Designing a minibinder against a winged helix DNA-binding protein

The starting design is a 65-residue minibinder with three helices, modelled against a winged helix DNA-binding protein from Komagataeibacter. Every structure and outcome here is a computed prediction, not a laboratory measurement.

Target sequence: MPDLERNEKELSFGRRLARLGAAWRRQVDHDLRDYGLTEATWRPVLYLGLLPPPVRQTDLVRALEIEAPSVARLLDVLERRDLVFRSPDREDKRSKLVSLTEKGEWTARQVRHAVEAVSSRLLHGISTPELLACYSVFERIEANLCGRPAPHARGPGQP

Starting binder sequence: MSEEMLRLARALLFLQLEVRAAKRRSGDDTPRVRRDEAIIRILYEAIFFASRKTGDWSAFSYFFQ

The predicted pose of the binder on its target:
Amino acid sequence: MPDLERNEKELSFGRRLARLGAAWRRQVDHDLRDYGLTEATWRPVLYLGLLPPPVRQTDLVRALEIEAPSVARLLDVLERRDLVFRSPDREDKRSKLVSLTEKGEWTARQVRHAVEAVSSRLLHGISTPELLACYSVFERIEANLCGRPAPHARGPGQP
Amino acid sequence: MSEEMLRLARALLFLQLEVRAAKRRSGDDTPRVRRDEAIIRILYEAIFFASRKTGDWSAFSYFFQ
């Protein structure tokens, strides 16, 4: 591997990552258009279908990694569309529980199917060892973002 | 994220990848796939409740988009 070739790949890596992420998301949005969903609305529905009840509104803030006022506005939209309902949290009166309606449960299943179908299409022909290598790279990038040093016994990068 | 949480997240990822491979070989609805997806659900639950208890939601980067 020439050093020059690696250097060019490092410079373009972040741009390619951003472009692939956006393109991937557009595939999910396209598949869900007939259900009237966009990323803003299908992600909360997906999470509610995956997380075990009871789910608090504050759990969604943390899990979705978006600001609390934005989650509240999204839940207002979803509630008006009869996909979710909110109820008092008996253990914390400042918090609300969020639940899927019957329509919401069905919709969450469609979202899950769409996400899985996009993944199957876009990962076609890619082996499990290749995916594991890719996830290992993602984990190391995430560690660098946090400023966390690599776990170490005898040198950098030892697992 | 605690070392135990990291181990759970890695186990979840590995099991998700094994289920993907099994579905390609044998189809989406076999006893093994159903069993492994049930285990995946249990691991999601464990990670969710641990995240809620500790306030550390970083494990979600391994399996949520």
């Amino acid at each position: 591997m020439p050093d020059l070739e690696r250097n060019e790949k490092e410079l373009s890596f972040g741009r390619r990552l951003a472009r692939l992420g956006a393109a991937w998301r557009r595939q999910v949005d396209h598949d869900l258009r007939d259900y009237g969903l966009t990323e803003a609305t299908w992600r909360p529905v997906l999470y509610l279908g995956l997380l075990p009840p009871p789910v608090r509104q504050t759990d969604l803030v943390r899990a979705l990694e978006i600001e609390a006022p934005s989650v509240a506005r999204l839940l207002d939209v979803l509630e008006r569309r009869d996909l979710v309902f909110r109820s008092p949290d008996r253990e914390d009166k400042r918090s609300k529980l969020v639940s899927l309606t019957e329509k919401g449960e069905w919709t969450a299943r469609q979202v899950r199917h769409a996400v899985e179908a996009v993944s199957s299409r876009l990962l076609h022909g890619i082996s499990t060892p290749e995916l594991l290598a890719c996830y290992s790279v993602f984990e190391r990038i995430e560690a660098n973002l946090c400023g966390r040093p690599a776990p170490h016994a005898r040198g950098p990068g030892q697992p | 994220m605690s070392e135990e949480m990291l181990r759970l997240a890695r186990a979840l990822l590995f099991l998700q990848l094994e289920v993907r491979a099994a579905k390609r070989r044998s189809g989406d609805d076999t006893p093994r796939v159903r069993r492994d997806e049930a285990i995946i659900r249990i691991l999601y639950e464990a990670i969710f409740f641990a995240s809620r208890k500790t306030g550390d939601w970083s494990a979600f980067s391994y399996f949520f988009q």

The binder's first helix lies along a target helix, placing R10, L13 and L17 against the target's E139, Y135, L132 and L131. Its second helix brings F48, F49 and R52 to the target's stretch from L51 to D59. Beyond that, binder residues W57, F60, Y62 and F64 add aromatic contacts. Each variant is compared with the parent sequence, the best design up to that point, and all mutations are in the binder.

1. In silico, the F48V+Y62F variant's affinity declines relative to the parent sequence. In the parent, F48 on the second helix rests against target L51, P52 and D59, while Y62 on the third hydrogen-bonds to target E139. The variant has no reliable pose. Either the smaller side chain at 48 or the missing hydroxyl at 62 could be responsible, and neither mutation is kept.

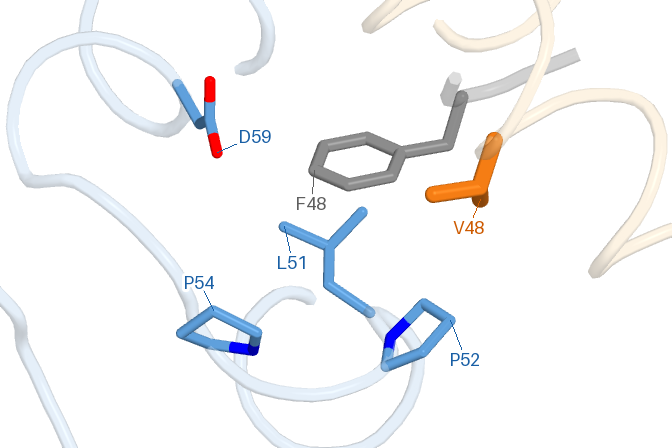
F48V beside target L51, P52 and D59, with the old side chain gray, the new one orange and target residues blue. Dashes in these pictures mark polar contacts in a single prediction; the discussion ignores those that don't recur across predictions.

2. Should the binder carry R24W, its affinity is predicted to hold about steady. R24, on the first helix, has no consistent partner, whereas tryptophan lies against target H124. Contacts also appear elsewhere, including binder L17 with target T128, but they bring no clear benefit. The parent sequence stays.

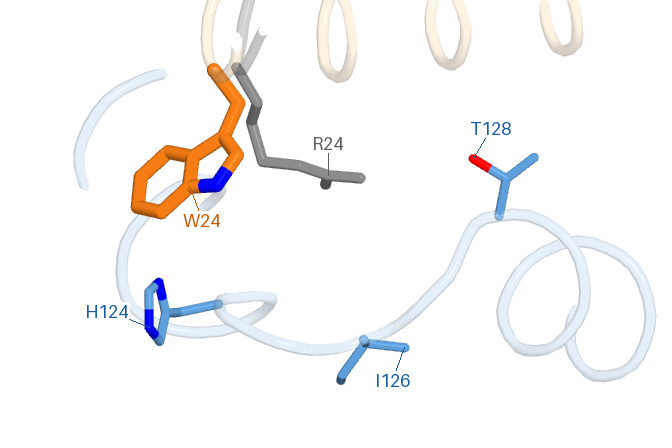
R24W near target H124, I126 and T128.

3. R10Y leaves the design a weaker binder in the model. The parent's R10 forms a salt bridge with target E139, which neutral tyrosine cannot reproduce. That loss is a plausible cause, although the variant cannot be placed with confidence. R10 is retained.

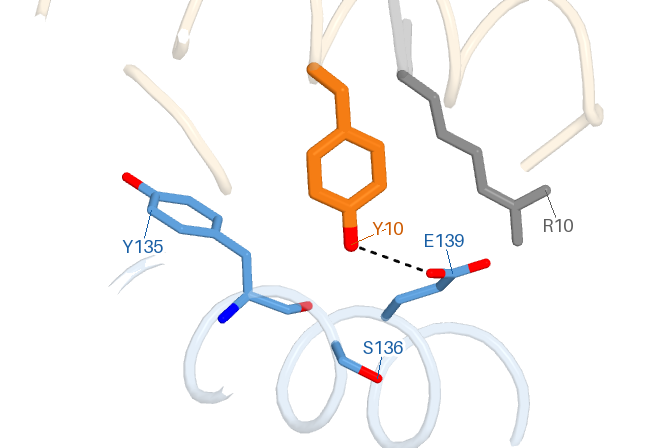
R10Y alongside target Y135, S136 and E139.

4. The Y44R variant's computed affinity improves greatly over the parent sequence. Y44, on the second helix, only grazes target L50, and the arginine sits near target R112, a like charge that does not explain the gain. Elsewhere, binder F60 picks up target Y47 and binder F63 picks up target L51, while binder R41 loses its hydrogen bond to the backbone of target G49. The benefit may therefore be indirect. Y44R is carried forward.

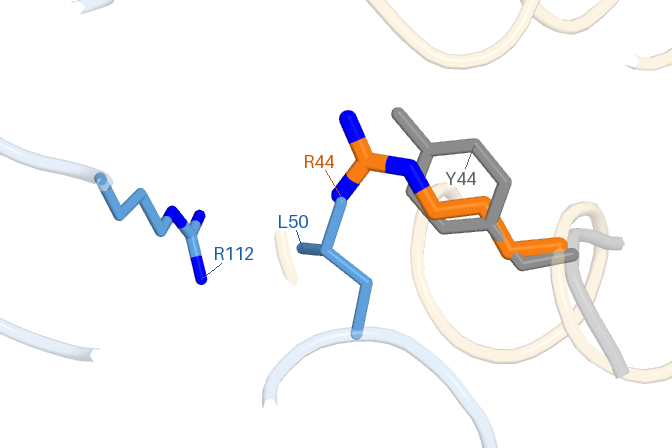
Y44R with target L50 and R112.

5. Should the binder carry F48D, its affinity is expected to fall sharply. Aspartate removes the ring that covers target L51 and P52 and would put a negative charge beside target D59. No dependable pose emerges, but lost nonpolar packing and charge repulsion are both likely costs. The mutation is dropped.

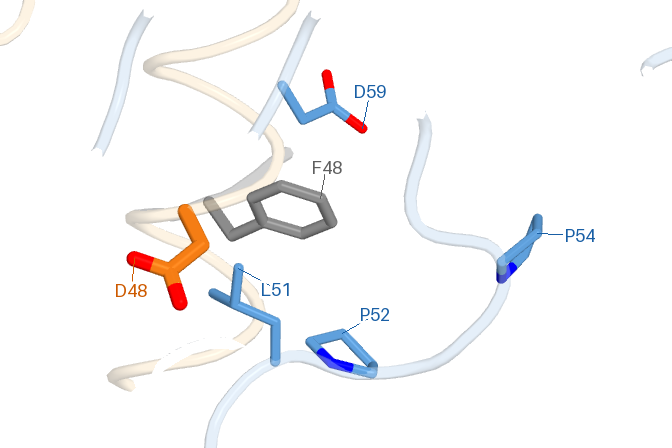
F48D laid onto the parent's pose, with target L51, P52 and D59.

6. R10N+L13R makes for a much weaker predicted binder. N10 still hydrogen-bonds to target E139 but cannot form a salt bridge. R13 touches target Y135 as leucine does, yet brings a charge to a largely nonpolar contact. Binder Y62 also loses its hydrogen bond to target E139, and binder F63 leaves target L51. The two mutations' effects cannot be separated, and neither is kept.

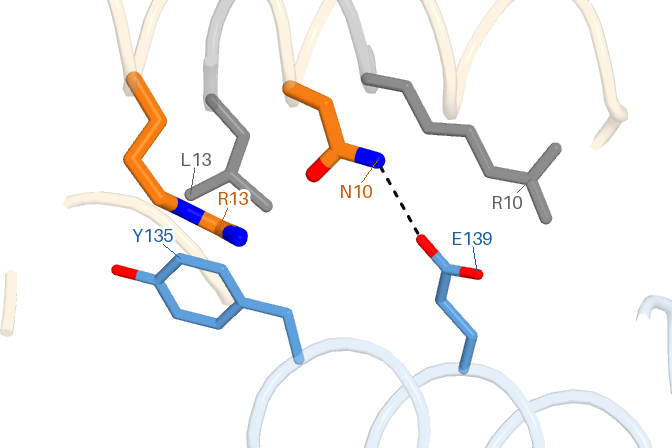
R10N+L13R beside target Y135 and E139.

7. In silico, the F48V variant's affinity declines steeply relative to the parent sequence. Valine still meets target L51 and P52 but no longer reaches D59. Packing is also lost between binder F49 and target P52, binder R52 and target R56, and binder L17 and target Y135. This single mutation suggests that position 48 needs the ring's size and shape as well as its hydrophobicity. F48 stays.

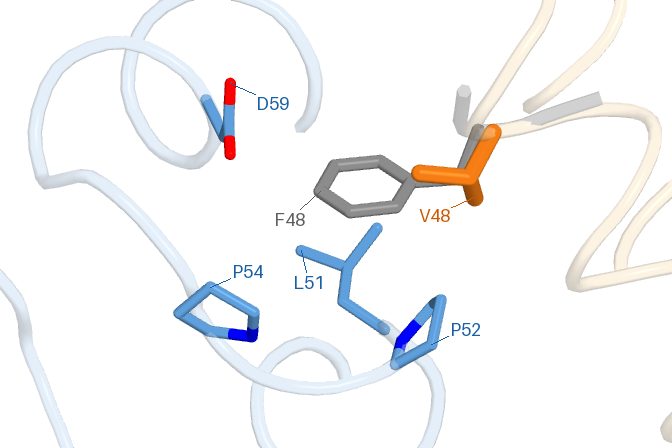
F48V with target L51, P52, P54 and D59.

8. With R10E+L13A, the binder's affinity is predicted to fall a long way. E10 still touches target E139, but repulsion presumably replaces the salt bridge. A13 remains against target Y135 with less surface to offer, and binder L17 loses target L132. Both charge reversal and thinner packing may contribute. The parent sequence is unchanged.

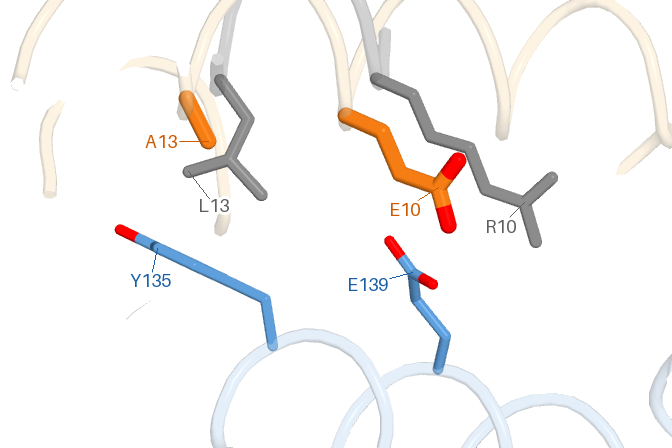
R10E+L13A next to target Y135 and E139.

9. L17F+W57E leaves a far weaker binder, by prediction. In the parent, L17 fits among target L131, L132 and Y135, and the loop residue W57 lies across target D59, R62 and A63. Phenylalanine might crowd the first site, while glutamate would strip a broad ring from the second. Without a trustworthy pose, both ideas remain inferences. The pair is set aside.

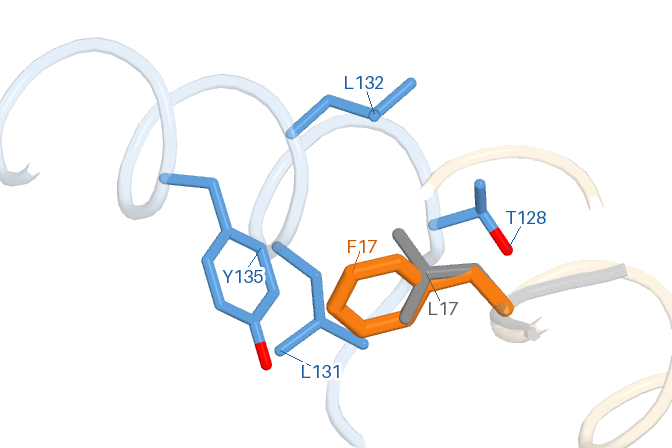
L17F superimposed on the parent's pose, with target L131, L132 and Y135.

10. The R10P+F48Y variant's modelled affinity drops far below that of the parent sequence, and its placement is uncertain. Proline gives up the salt bridge to target E139 and may distort the first helix, since it lacks a backbone amide hydrogen. Tyrosine adds a hydroxyl to the ring that meets target L51, P52 and D59. Either could do harm, and both are discarded.

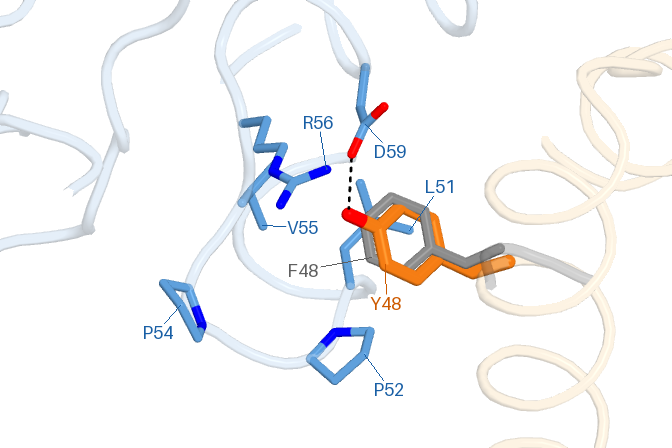
F48Y among target L51, P52, R56 and D59.

11. Should the binder carry E45D, its computed affinity will stay roughly level. Glutamate and the shorter aspartate both touch target P52 from the second helix, so side-chain length appears to matter little here. The parent sequence keeps E45.

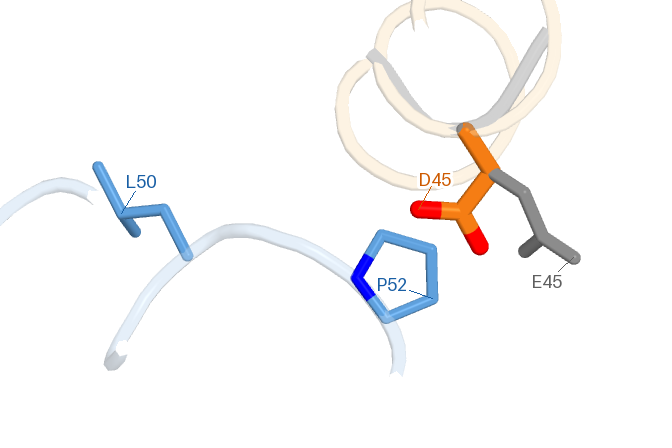
E45D near target L50 and P52.

12. F60M leaves the design about as good a binder in the prediction. F60, on the third helix, contacts target Y47, L51 and A63, whereas methionine retains only A63. A flexible nonpolar side chain seems adequate despite the reduced contact. With no clear gain, the mutation is not adopted.

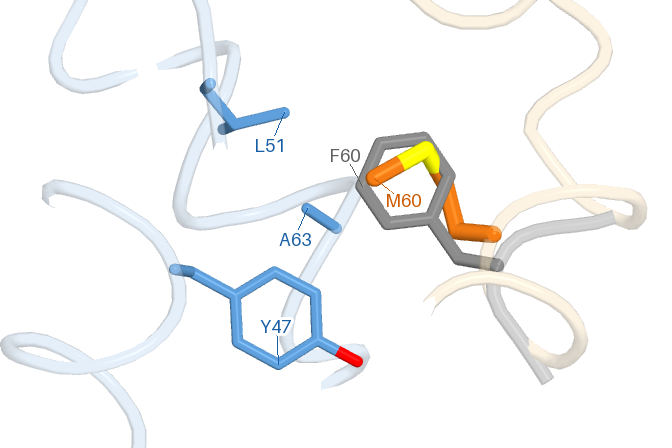
F60M with target Y47, L51 and A63.

13. In silico, the L6H+L13Y variant's affinity declines markedly relative to the parent sequence. L6 has no persistent target contact, while L13 rests on target Y135. A bulkier, more polar residue at 13 may fit poorly, or histidine at 6 may destabilize the first helix. There is no reliable pose to consult, and both leucines remain.

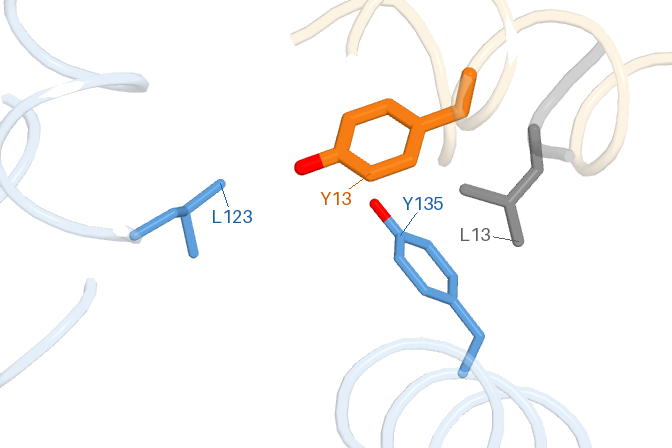
L13Y beside target L123 and Y135.

14. Should the binder carry E45A+F64P, its affinity is predicted to rise substantially. A45 preserves the contact with target P52 without a charge. In the binder's tail, F64 lies against target L46 and L50; proline keeps the L50 contact, and its backbone hydrogen-bonds to target Y47. Binder F63 moves from target L51 to Y47, and binder Q65 gains packing with target W42 and a backbone hydrogen bond to target R43. Proline may hold the tail in a favorable shape, but neither mutation is tested alone. Both enter the parent sequence.

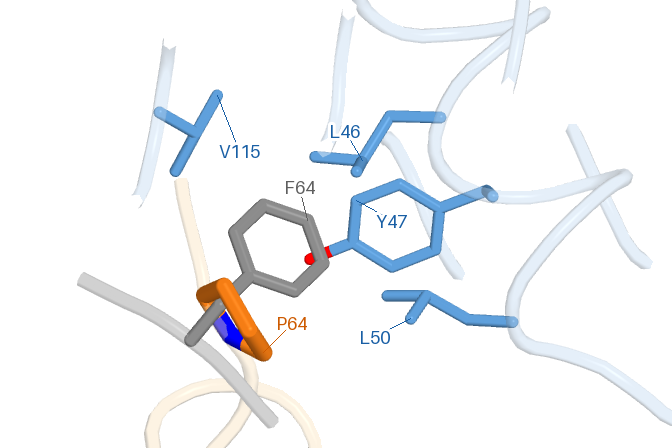
F64P with target L46, Y47, L50 and V115.

15. M1F leaves the design a much weaker binder in the model. M1, at the chain's start, only brushes target R148, and phenylalanine finds no steady partner. Farther away, binder L13 gains target L132, but binder R20 loses its hydrogen bond to the backbone of target I126, and binder F60 and F63 both lose target Y47. The local contacts do not explain so large an effect. M1 is retained.

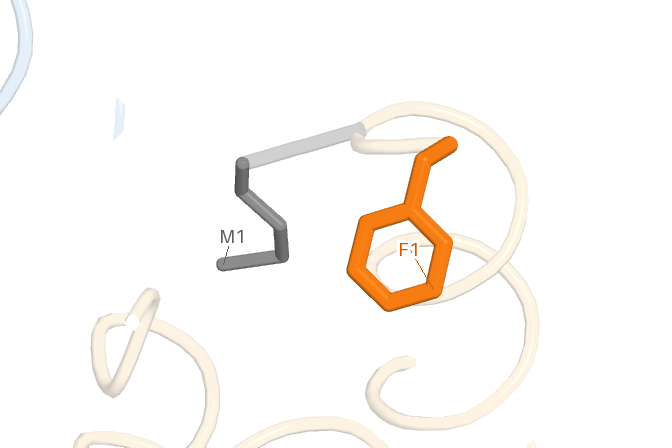
M1F, with the parent binder laid onto the variant's pose and no target residue near enough to draw.

16. The F60Y+P64K variant's computed affinity falls far short of the parent sequence, with no convincing pose. Tyrosine adds a polar group where F60 meets target Y47, L51 and A63. Lysine puts a flexible, charged residue where proline engages target Y47 and L50. A buried hydroxyl or a looser tail could account for the decline. Neither mutation goes forward.

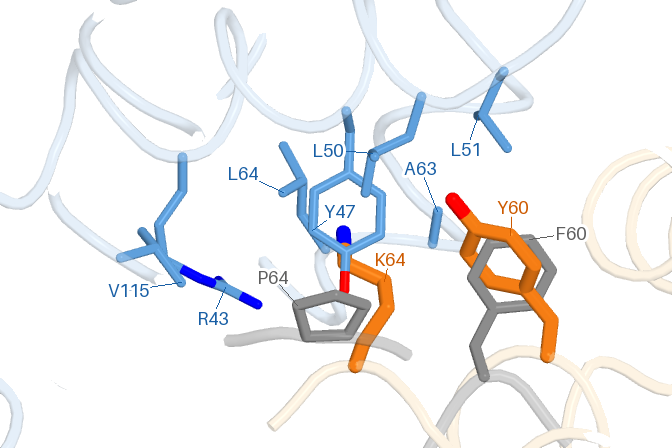
F60Y+P64K overlaid on the parent's pose, with target Y47, L50, L51 and A63.

17. With K23H+F48Y, the binder's affinity is expected to fall steeply. K23, on the first helix, scarcely reaches target E116, and histidine makes no stable contact. Y48 keeps the ring's old partners, adds target V55, and hydrogen-bonds to target D59 and the backbone of target R56. However, the pose shifts, and binder R10, L13 and L17 lose target E139, Y135 and L131, respectively. Local gains seem to come at the first helix's expense, although a role for K23H cannot be excluded. The parent sequence stands.

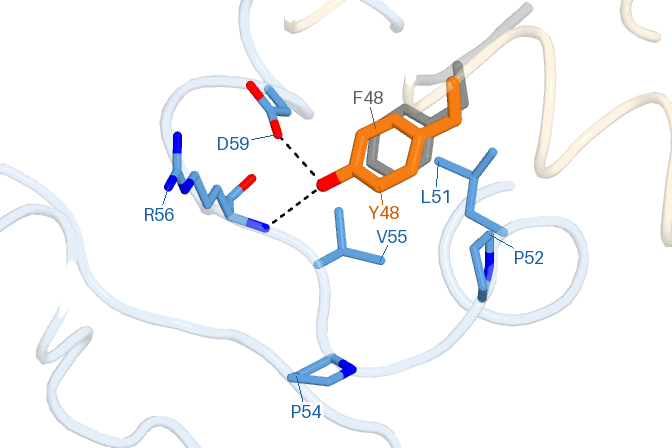
F48Y with target L51, P52, V55, R56 and D59.

18. Y62E yields a far weaker predicted binder. The parent's tyrosine both leans on target E139 and hydrogen-bonds to it. Glutamate would instead set one carboxylate against another, a likely penalty, though the variant's pose is unresolved. Y62 is kept.

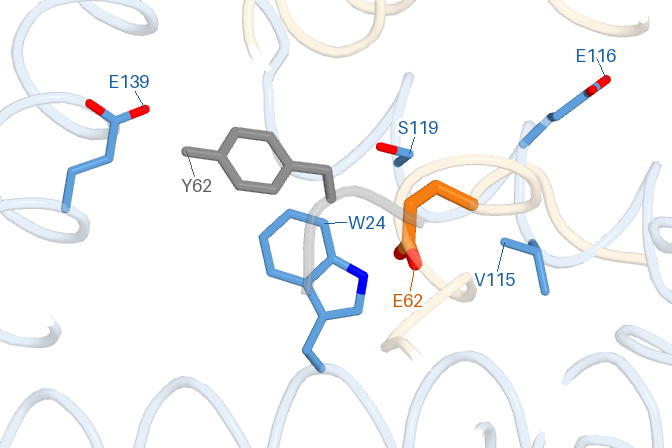
Y62E laid onto the parent's pose, with target W24, E116 and E139.

19. In silico, the W57E variant's affinity declines sharply relative to the parent sequence. No reliable pose is found, but glutamate probably cannot replace the indole's broad contact with target D59, R62 and A63, and it may repel D59. This mutation is thus costly even without L17F, its partner in variant 9. W57 stays.

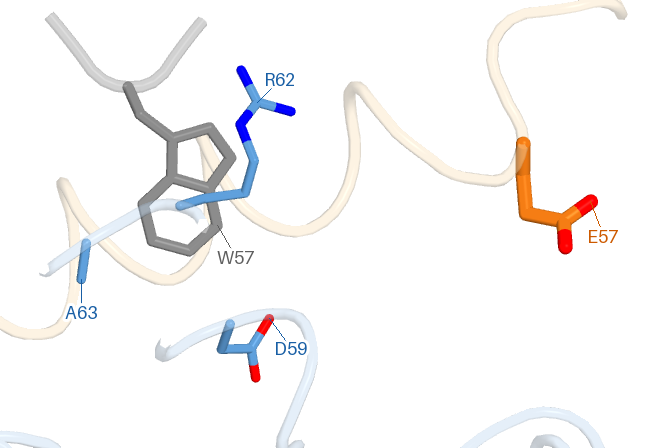
W57E superimposed on the parent's pose, with target D59, R62 and A63.

The best design overall is variant 14, which carries Y44R+E45A+F64P relative to the start. It is predicted to bind far better than the starting design, and its interface is modelled with confidence.

Final binder sequence: MSEEMLRLARALLFLQLEVRAAKRRSGDDTPRVRRDEAIIRILRAAIFFASRKTGDWSAFSYFPQ

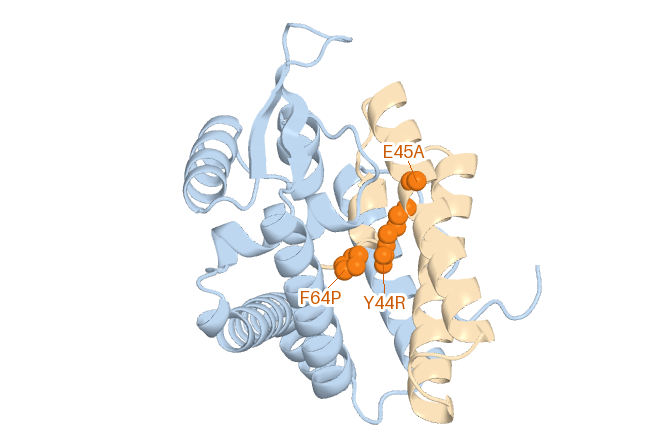
The whole final complex, with the target pale blue, the binder pale orange and the side chains that differ from the start as orange spheres.

The predictions favor a binder that holds two parts of this target at once. Around target E139, they favor a positive arginine at binder position 10 and a hydrogen-bonding tyrosine at 62. Leucines at binder positions 13 and 17 cover the neighboring target patch of L131, L132 and Y135, although they are only ever changed alongside other residues. Binder R20, untested by mutation, adds hydrogen bonds to the target backbone.

On the target's stretch from L51 to A63, the predictions favor large aromatic side chains: phenylalanine at binder position 48 and tryptophan at 57. They also prefer arginine to tyrosine at 44, for unclear reasons, and alanine at 45 together with proline at 64. There is some latitude at binder positions 24, 45 and 60, which tolerate tryptophan, aspartate and methionine, respectively.

The changes to avoid, by the same predictions, are acidic residues facing target E139 or D59, a smaller side chain at binder position 48, and phenylalanine at position 1. Tyrosine at 48 also fares poorly in both pairs that contain it. Added contacts at one site appear to be worth little if the other site loses its hold.